Client: My target is a PrcB C-terminal domain-containing protein from Hahellaceae: MSHFTLFTKAALAASVVFMTNACASSDSEKDAVPSGEVALNTLWLSNQCNLLPAAVKALEPEQHLNDAAVERVIVIRDTTKWQLFWKSVHASQFEIPKAPDVDFDKHSLVAVIASPQSRAGGGIELAGNAARAEGLLQVPVTIRDPAAGTMSAAVVTQPCVVVQTYPALEDDLKVTAGASSTN

My starting binder is this 66-residue miniprotein: NSLMEEIEELFYELLEQEDDEGLEELFNEVFEMIEDMEDDEEQIEFLKMLARMEKEYQMEKYLRSQ

Predicted complex (target, then binder):
């Protein structure tokens, strides 16, 4: 179904140009973003996003949060801040994995950190594109609570998701994140 | 490595004194130093030390509250 639509437009010498665009495979549908929205893609997620308290201050989290399930929102606009975030989140681990490369001329990152959960089995994930209104960006997320009766005594977790924006965010944009609780 | 040893000595001294404010100040000062490090391996080593000290501090605070 989808492959015939793309190739009918690339039947001529322009197919070479179209092939360079198509190297990203079947993404034309994802490029259509309504006016007033910012396209987002999940770059990374984890349930172990406990930041050192000293790192929180240095990362300058957003101050205008309106959802108790979201503890922090951190906007990352350059490689230095991205590397600091990455190393700080992994500081307790034996091996710090290589951070994904990000072109901050074209993108920004938003880390959405949920409040700590007292049991394993929860998580956070991106729920759609961000809504933009006059100086504010709202990143939609879904936060899952741990199932009742799982490992209640053993493990504190802190879920987070890092999303990549298309395009890079302007310097004075405030960012928040919204979650819906599940009943 | 002698700087790490000096930081660890101060950490344990403050921990023994239950000087929470001094410990939090120490952690902030160490993190500021980490931010300025040019060497990636050195920065990672000090971050790991700071994470271990923070864990130990939180455990001590928890045990103190029992």
């Amino acid at each position: 179904m989808s492959h015939f639509t793309l190739f009918t437009k690339a039947a001529l010498a322009a197919s070479v140009v179209f092939m360079t665009n198509a190297c990203a495979s079947s993404d034309s549908e994802k490029d259509a973003v309504p006016s007033g929205e910012v396209a987002l893609n999940t770059l990374w997620l984890s349930n172990q996003c406990n930041l050192l308290p000293a790192a929180v201050k240095a990362l300058e989290p957003e101050q205008h949060l309106n959802d108790a399930a979201v503890e922090r929102v951190i906007v990352i606009r350059d490689t230095t801040k991205w590397q600091l975030f990455w190393k700080s989140v992994h500081a307790s681990q034996f091996e710090i994995p290589k951070a994904p490369d990000v072109d901050f001329d074209k993108h920004s990152l938003v880390a959405v950190i949920a409040s700590p959960q007292s049991r394993a089995g929860g998580g956070i994930e991106l729920a759609g594109n961000a809504a933009r209104a006059e100086g504010l960006l709202q990143v939609p997320v879904t936060i899952r609570d741990p199932a009742a009766g799982t490992m209640s005594a053993a493990v504190v977790t802190q879920p987070c998701v890092v999303v990549q924006t298309y395009p890079a965010l302007e310097d004075d944009l405030k960012v928040t994140a919204g979650a819906s609780s599940t009943n | 490595n002698s700087l790490m040893e000096e930081i660890e000595e101060l950490f344990y001294e403050l921990l023994e004194q239950e000087d929470d404010e001094g410990l939090e100040e120490l952690f902030n000062e160490v993190f500021e130093m980490i931010e300025d490090m040019e060497d990636d391996e050195e920065q990672i080593e000090f971050l790991k030390m700071l994470a271990r000290m923070e864990k130990e501090y939180q455990m001590e605070k928890y045990l103190r509250s029992q």

How does it sit?

Consultant: All the structures and binding outcomes here are predicted, not measured. The binder docks through its second and third helices. Its Phe31 rests on target Ala54, Ala55, Ala58 and Leu84, while its Asp40, Gln43, Ile44 and Leu47 gather around target Lys87. This design is our template until a trial improves on it.

Client: Up, down or flat after F27N+E35A+Q43N+K55I? Binder Phe27 grazes target Ala54, Glu35 lies against target Leu84, Gln43 hydrogen-bonds to target Lys87, and Lys55 has no stable partner.

Consultant: Predicted binding is far down, with no reliable docking. Shortening positions 35 and 43 may leave their partners out of reach.

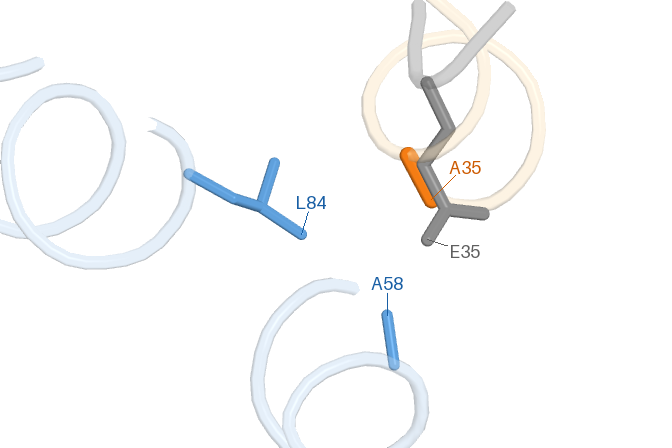
E35A overlaid on the template pose near target Ala58 and Leu84, with the old side chain gray, the new orange and target residues blue. Only one of the repeated predictions is pictured each time, with dashes for its possible hydrogen bonds; some don't hold up in repeat predictions, and the text doesn't count them.

Client: Is complex formation favoured or disfavoured by F31I+Q58A? Binder Phe31 covers the target's alanine-leucine patch; Gln58 makes no lasting contact.

Consultant: Strongly disfavoured in the prediction, leaving no trustworthy pose. Isoleucine offers less surface than phenylalanine, but this pair cannot show which change is responsible.

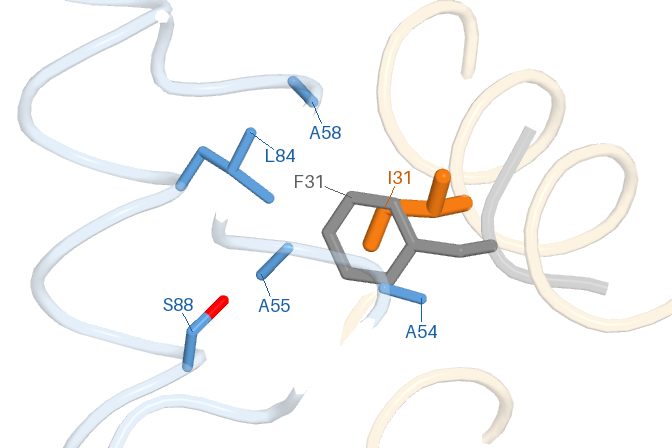
F31I beside target Ala54, Ala55, Ala58 and Leu84.

Client: Should I expect F31W+E35P+Q43S+L47N to leave binding intact? Binder positions 31 and 35 touch target Leu84; 43 and 47 touch target Lys87.

Consultant: Expect a change for the worse, with uncertain docking. Proline may disrupt the second helix, and polar asparagine probably suits lysine's hydrocarbon stem poorly.

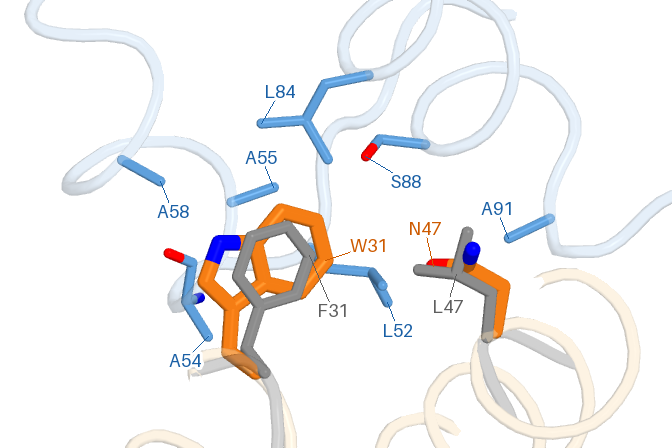
F31W+L47N overlaid on the template pose near target Ala55, Leu84 and Ser88.

Client: Does I44D+K48M make a weaker binder? Its Ile44 touches target Lys87 and Ile96, and Lys48 hydrogen-bonds to the backbone of target Phe94.

Consultant: Stronger, the prediction says, so this becomes the template. Binder Asp44 keeps both contacts and adds a salt bridge to target Lys87, while Met48 settles against target Ala91 and Ile96. The pose shifts, losing contacts with target Leu52. Charge pairing and hydrophobic packing plausibly both contribute.

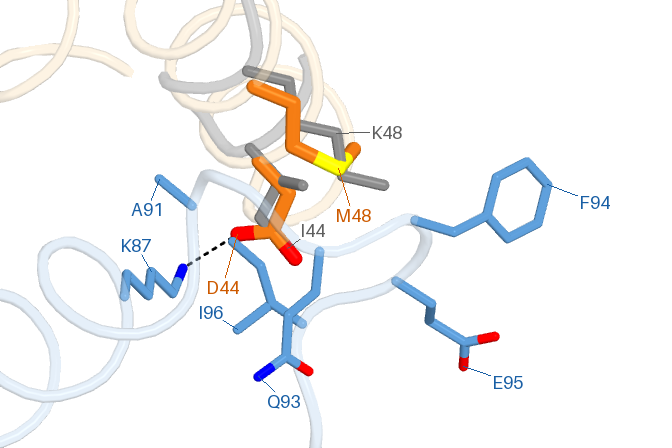
I44D+K48M among target Lys87, Ala91, Phe94 and Ile96.

Client: Is F27A+E45A bad news? Binder Phe27 only brushes target Ala54, and Glu45 has no steady partner.

Consultant: Yes, predicted binding falls. The alanines' own contacts are unchanged, but the binder moves: its Met48 trades target Ala91 and Ile96 for Phe94, and its Asp44 stops packing against target Lys87. The effect looks indirect.

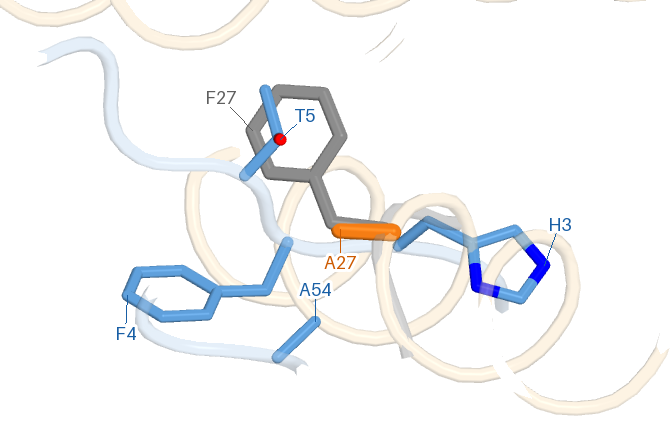
F27A near target Phe4 and Ala54, with the old binder overlaid on the new pose.

Client: What happens with D40Q+A51L+E54R? Binder Asp40 forms a salt bridge with target Lys87, Ala51 touches target Ala91 and Ser92, and Glu54 meets target Pro53.

Consultant: Predicted binding drops sharply, and no dependable pose emerges. Leucine may crowd alanine's snug site, alongside a lost charge pair and a reversed charge.

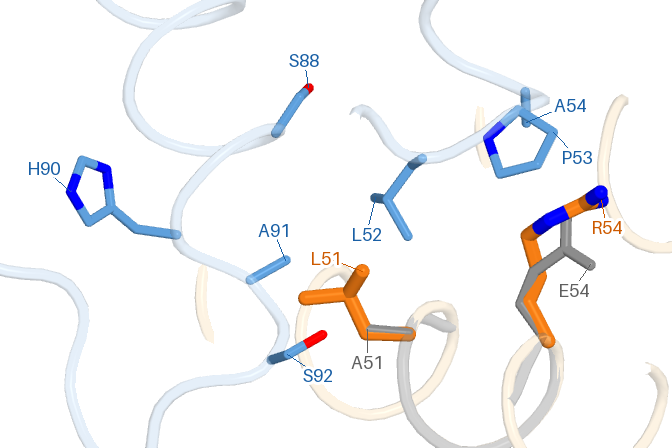
A51L+E54R overlaid on the template pose near target Pro53, Ala91 and Ser92.

Client: Up, down or flat for N28D+M33I+M48K+Q58A? Binder Asn28 skims target Ala54, Met48 lies on target Ala91 and Ile96, and the others lack stable contacts.

Consultant: Down, as modelled. Binder Lys48 regains its bond to the target Phe94 backbone, and Glu54 gains one to the target Ala54 backbone. Asp28 still only skims. Losing methionine's hydrophobic contacts, plus binder Asp44's packing on target Lys87, may outweigh those bonds.

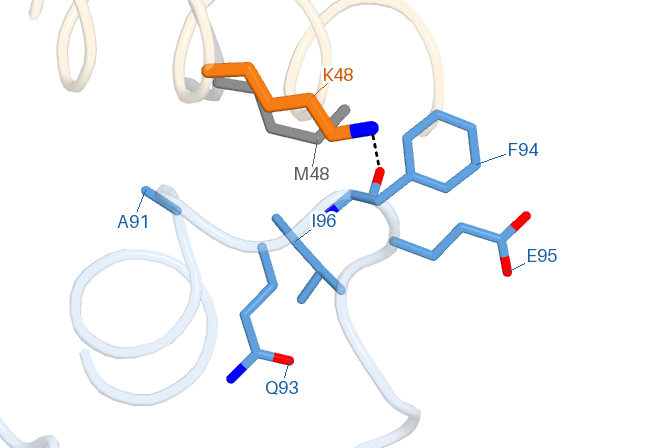
M48K beside target Ala91, Phe94 and Ile96.

Client: Does D40L+L47V+L50F favour the complex? Binder Asp40 and Leu47 engage target Lys87, while Leu50 lightly touches target Leu52 and Ala54.

Consultant: The prediction heavily disfavours it and finds no convincing placement. Leucine at 40 can neither pair with nor hydrogen-bond to lysine, and phenylalanine at 50 may be too bulky.

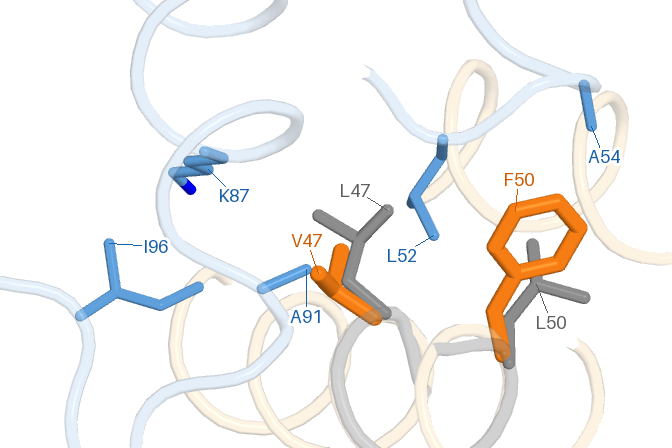
L47V+L50F overlaid on the template pose near target Leu52, Ala54 and Lys87.

Client: Would M4Q+N28D+F31I+L47F leave binding intact? Binder Met4 has no steady contact, Asn28 grazes target Ala54, Phe31 covers target Ala54, Ala55 and Leu84, and Leu47 touches target Lys87.

Consultant: Predicted binding changes for the better, giving a new template. In a shifted pose, binder Asp28 forms a salt bridge with target Lys57, Ile31 keeps phenylalanine's partners, and Phe47 spans target Leu52, Leu84, Lys87 and Ser88, though Met48 loses its packing. N28D and F31I each appeared in losing trials, so their value may depend on their neighbours.

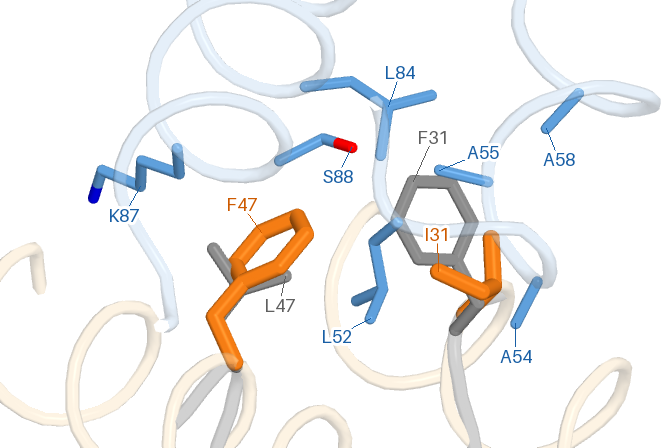
F31I+L47F near target Ala54, Leu84 and Lys87, with the old binder overlaid on the new pose.

Client: Does M33V+D44A+A51M weaken the binder? Its Met33 has no lasting partner, Asp44 engages target Lys87 and Ile96, and Ala51 touches target Ala91.

Consultant: Yes, greatly, in a prediction without reliable docking. Alanine cannot keep the salt bridge, and enlarging position 51 may again cause crowding.

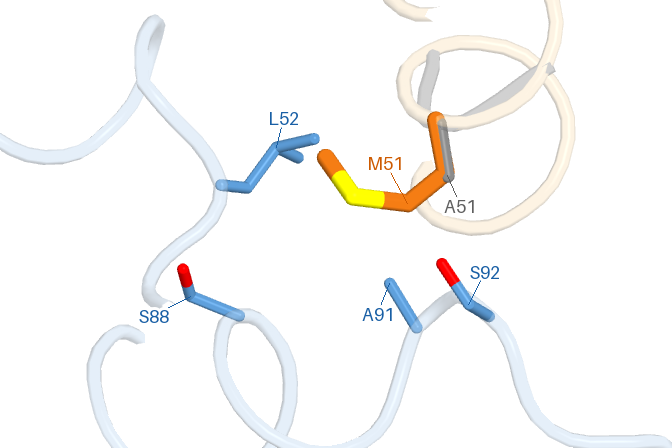
A51M overlaid on the template pose near target Leu52, Ala91 and Ser92.

Client: Is N1S+E16A+M37I bad news? None of these binder positions steadily touches the target.

Consultant: No, the prediction is good news, and this becomes the template. The contacts don't explain it: the new residues find no partners, binder Phe47 leaves target Leu52, and Asp40 loses a backbone hydrogen bond with target Lys87.

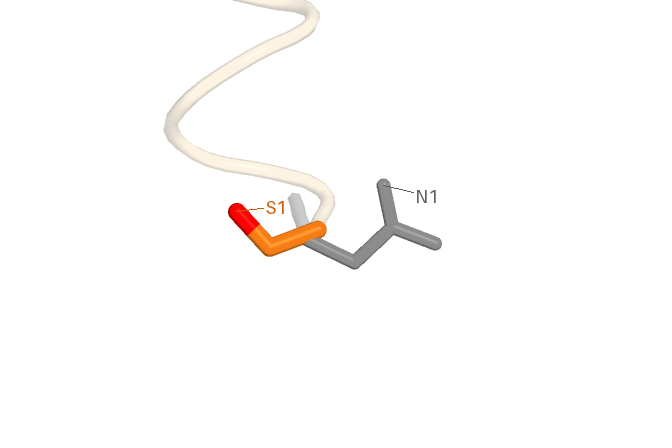
N1S, with no target residue close enough to draw.

Client: What happens with E35Q+Q43E+D44E+E54S? Binder Glu35 brushes target Ala58 and Leu84, Gln43 and Asp44 hold target Lys87, and Glu54 meets target Pro53 and Ala54.

Consultant: Expected binding decreases steeply, with no credible pose. More negative charge near the lysine is apparently not enough; geometry may matter, as may serine's shorter reach.

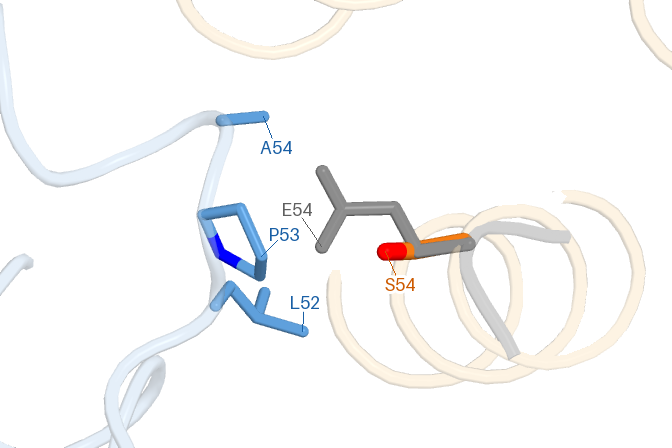
E54S overlaid on the template pose beside target Leu52, Pro53 and Ala54.

Client: Up, down or flat with Q43R+F47W+A51S? Binder Gln43 bonds to target Lys87, Phe47 lies across target Leu84, Lys87 and Ser88, and Ala51 touches target Ala91.

Consultant: Far down in the prediction, and the docking is unresolved. Arginine probably repels the lysine, tryptophan may not fit, and serine brings polarity to a nonpolar contact.

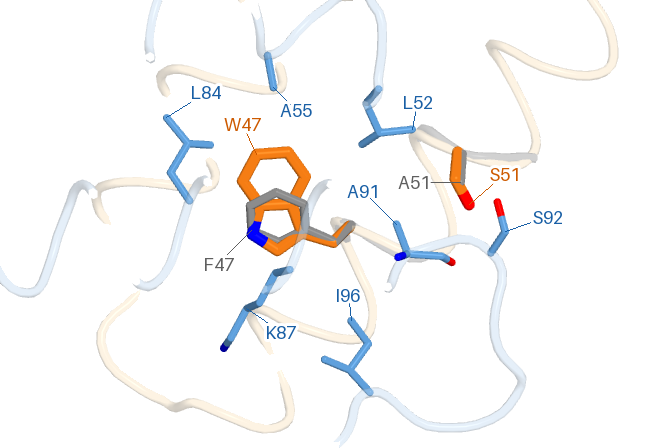
F47W+A51S overlaid on the template pose near target Leu84, Lys87 and Ala91.

Client: Is the complex favoured by D28N+Q43L+F47A+E54V? Binder Asp28 pairs with target Lys57, Gln43 and Phe47 contact target Lys87, and Glu54 hydrogen-bonds to the target Ala54 backbone.

Consultant: It is predicted to be strongly disfavoured, lacking any dependable pose. Removing a salt bridge, two hydrogen-bonding side chains and most of position 47's bulk is probably too much at once.

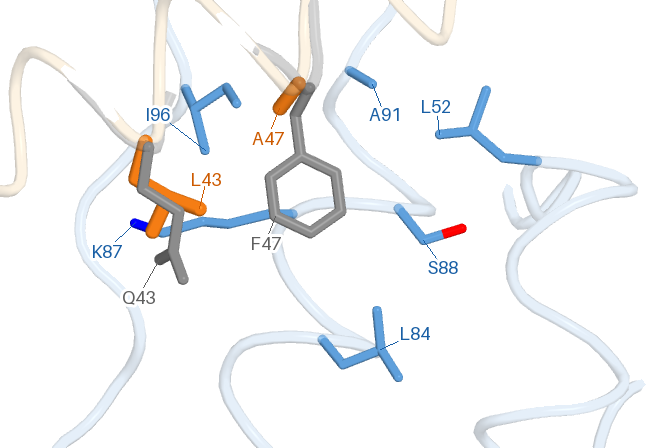
Q43L+F47A overlaid on the template pose near target Leu84, Lys87 and Ser88.

Client: Should I expect I31V+D40N+F47V to alter binding? Binder Ile31 touches target Ala54 and Ala55, Asp40 pairs with target Lys87, and Phe47 covers target Leu84, Lys87 and Ser88.

Consultant: Expect an improvement, and a new template. Binder Val31 touches target Ala54 and Leu84, Val47 touches target Lys87 and Ala91, and Asn40 hydrogen-bonds to target Lys87 through both backbone and side chain. Smaller side chains may permit the shifted pose, where binder Glu35 gains a salt bridge to target Lys81. Valine at 47 also appeared in a losing trial, so context seems to matter.

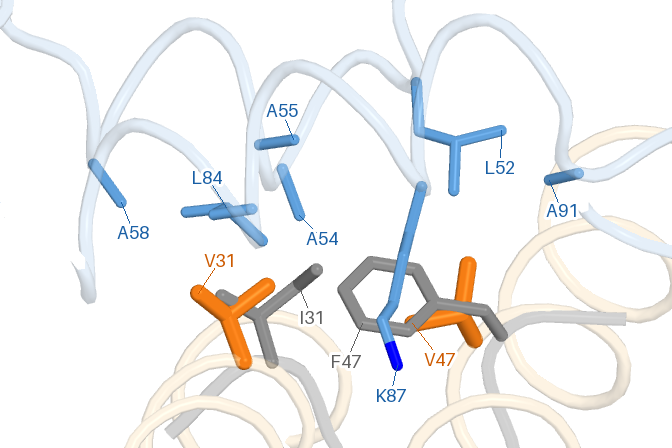
I31V+F47V among target Ala54, Leu84, Lys87 and Ala91.

Client: Which design is best overall?

Consultant: That one, with a confident modelled interface and far better predicted binding than the start: SSLQEEIEELFYELLAQEDDEGLEELFDEVVEMIEDIEDNEEQDEFVMMLARMEKEYQMEKYLRSQ

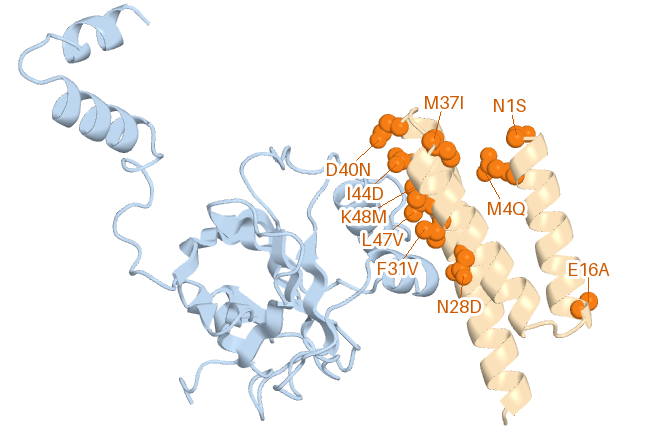
The final complex, target pale blue and binder pale orange, with side chains that differ from the start as orange spheres.

Client: So what does this target want?

Consultant: The predictions favour polar partners for three target lysines: binder Asn40, Gln43 and Asp44 around Lys87, Asp28 at Lys57, and Glu35 at Lys81. They favour moderately sized hydrophobic side chains at binder 31 and 47, against target Ala54, Leu84, Ala91 and the stem of Lys87. Binder Met48 suits target Ile96, while Leu50, a small Ala51 and Glu54 cover target Leu52, with Glu54 also bonding to the target Ala54 backbone.

Changes always came in groups, so individual credit is tentative. Still, the predictions argue against replacing binder Gln43 or Glu54, enlarging Ala51, putting tryptophan at 31 or 47, or stripping polar partners from target Lys87.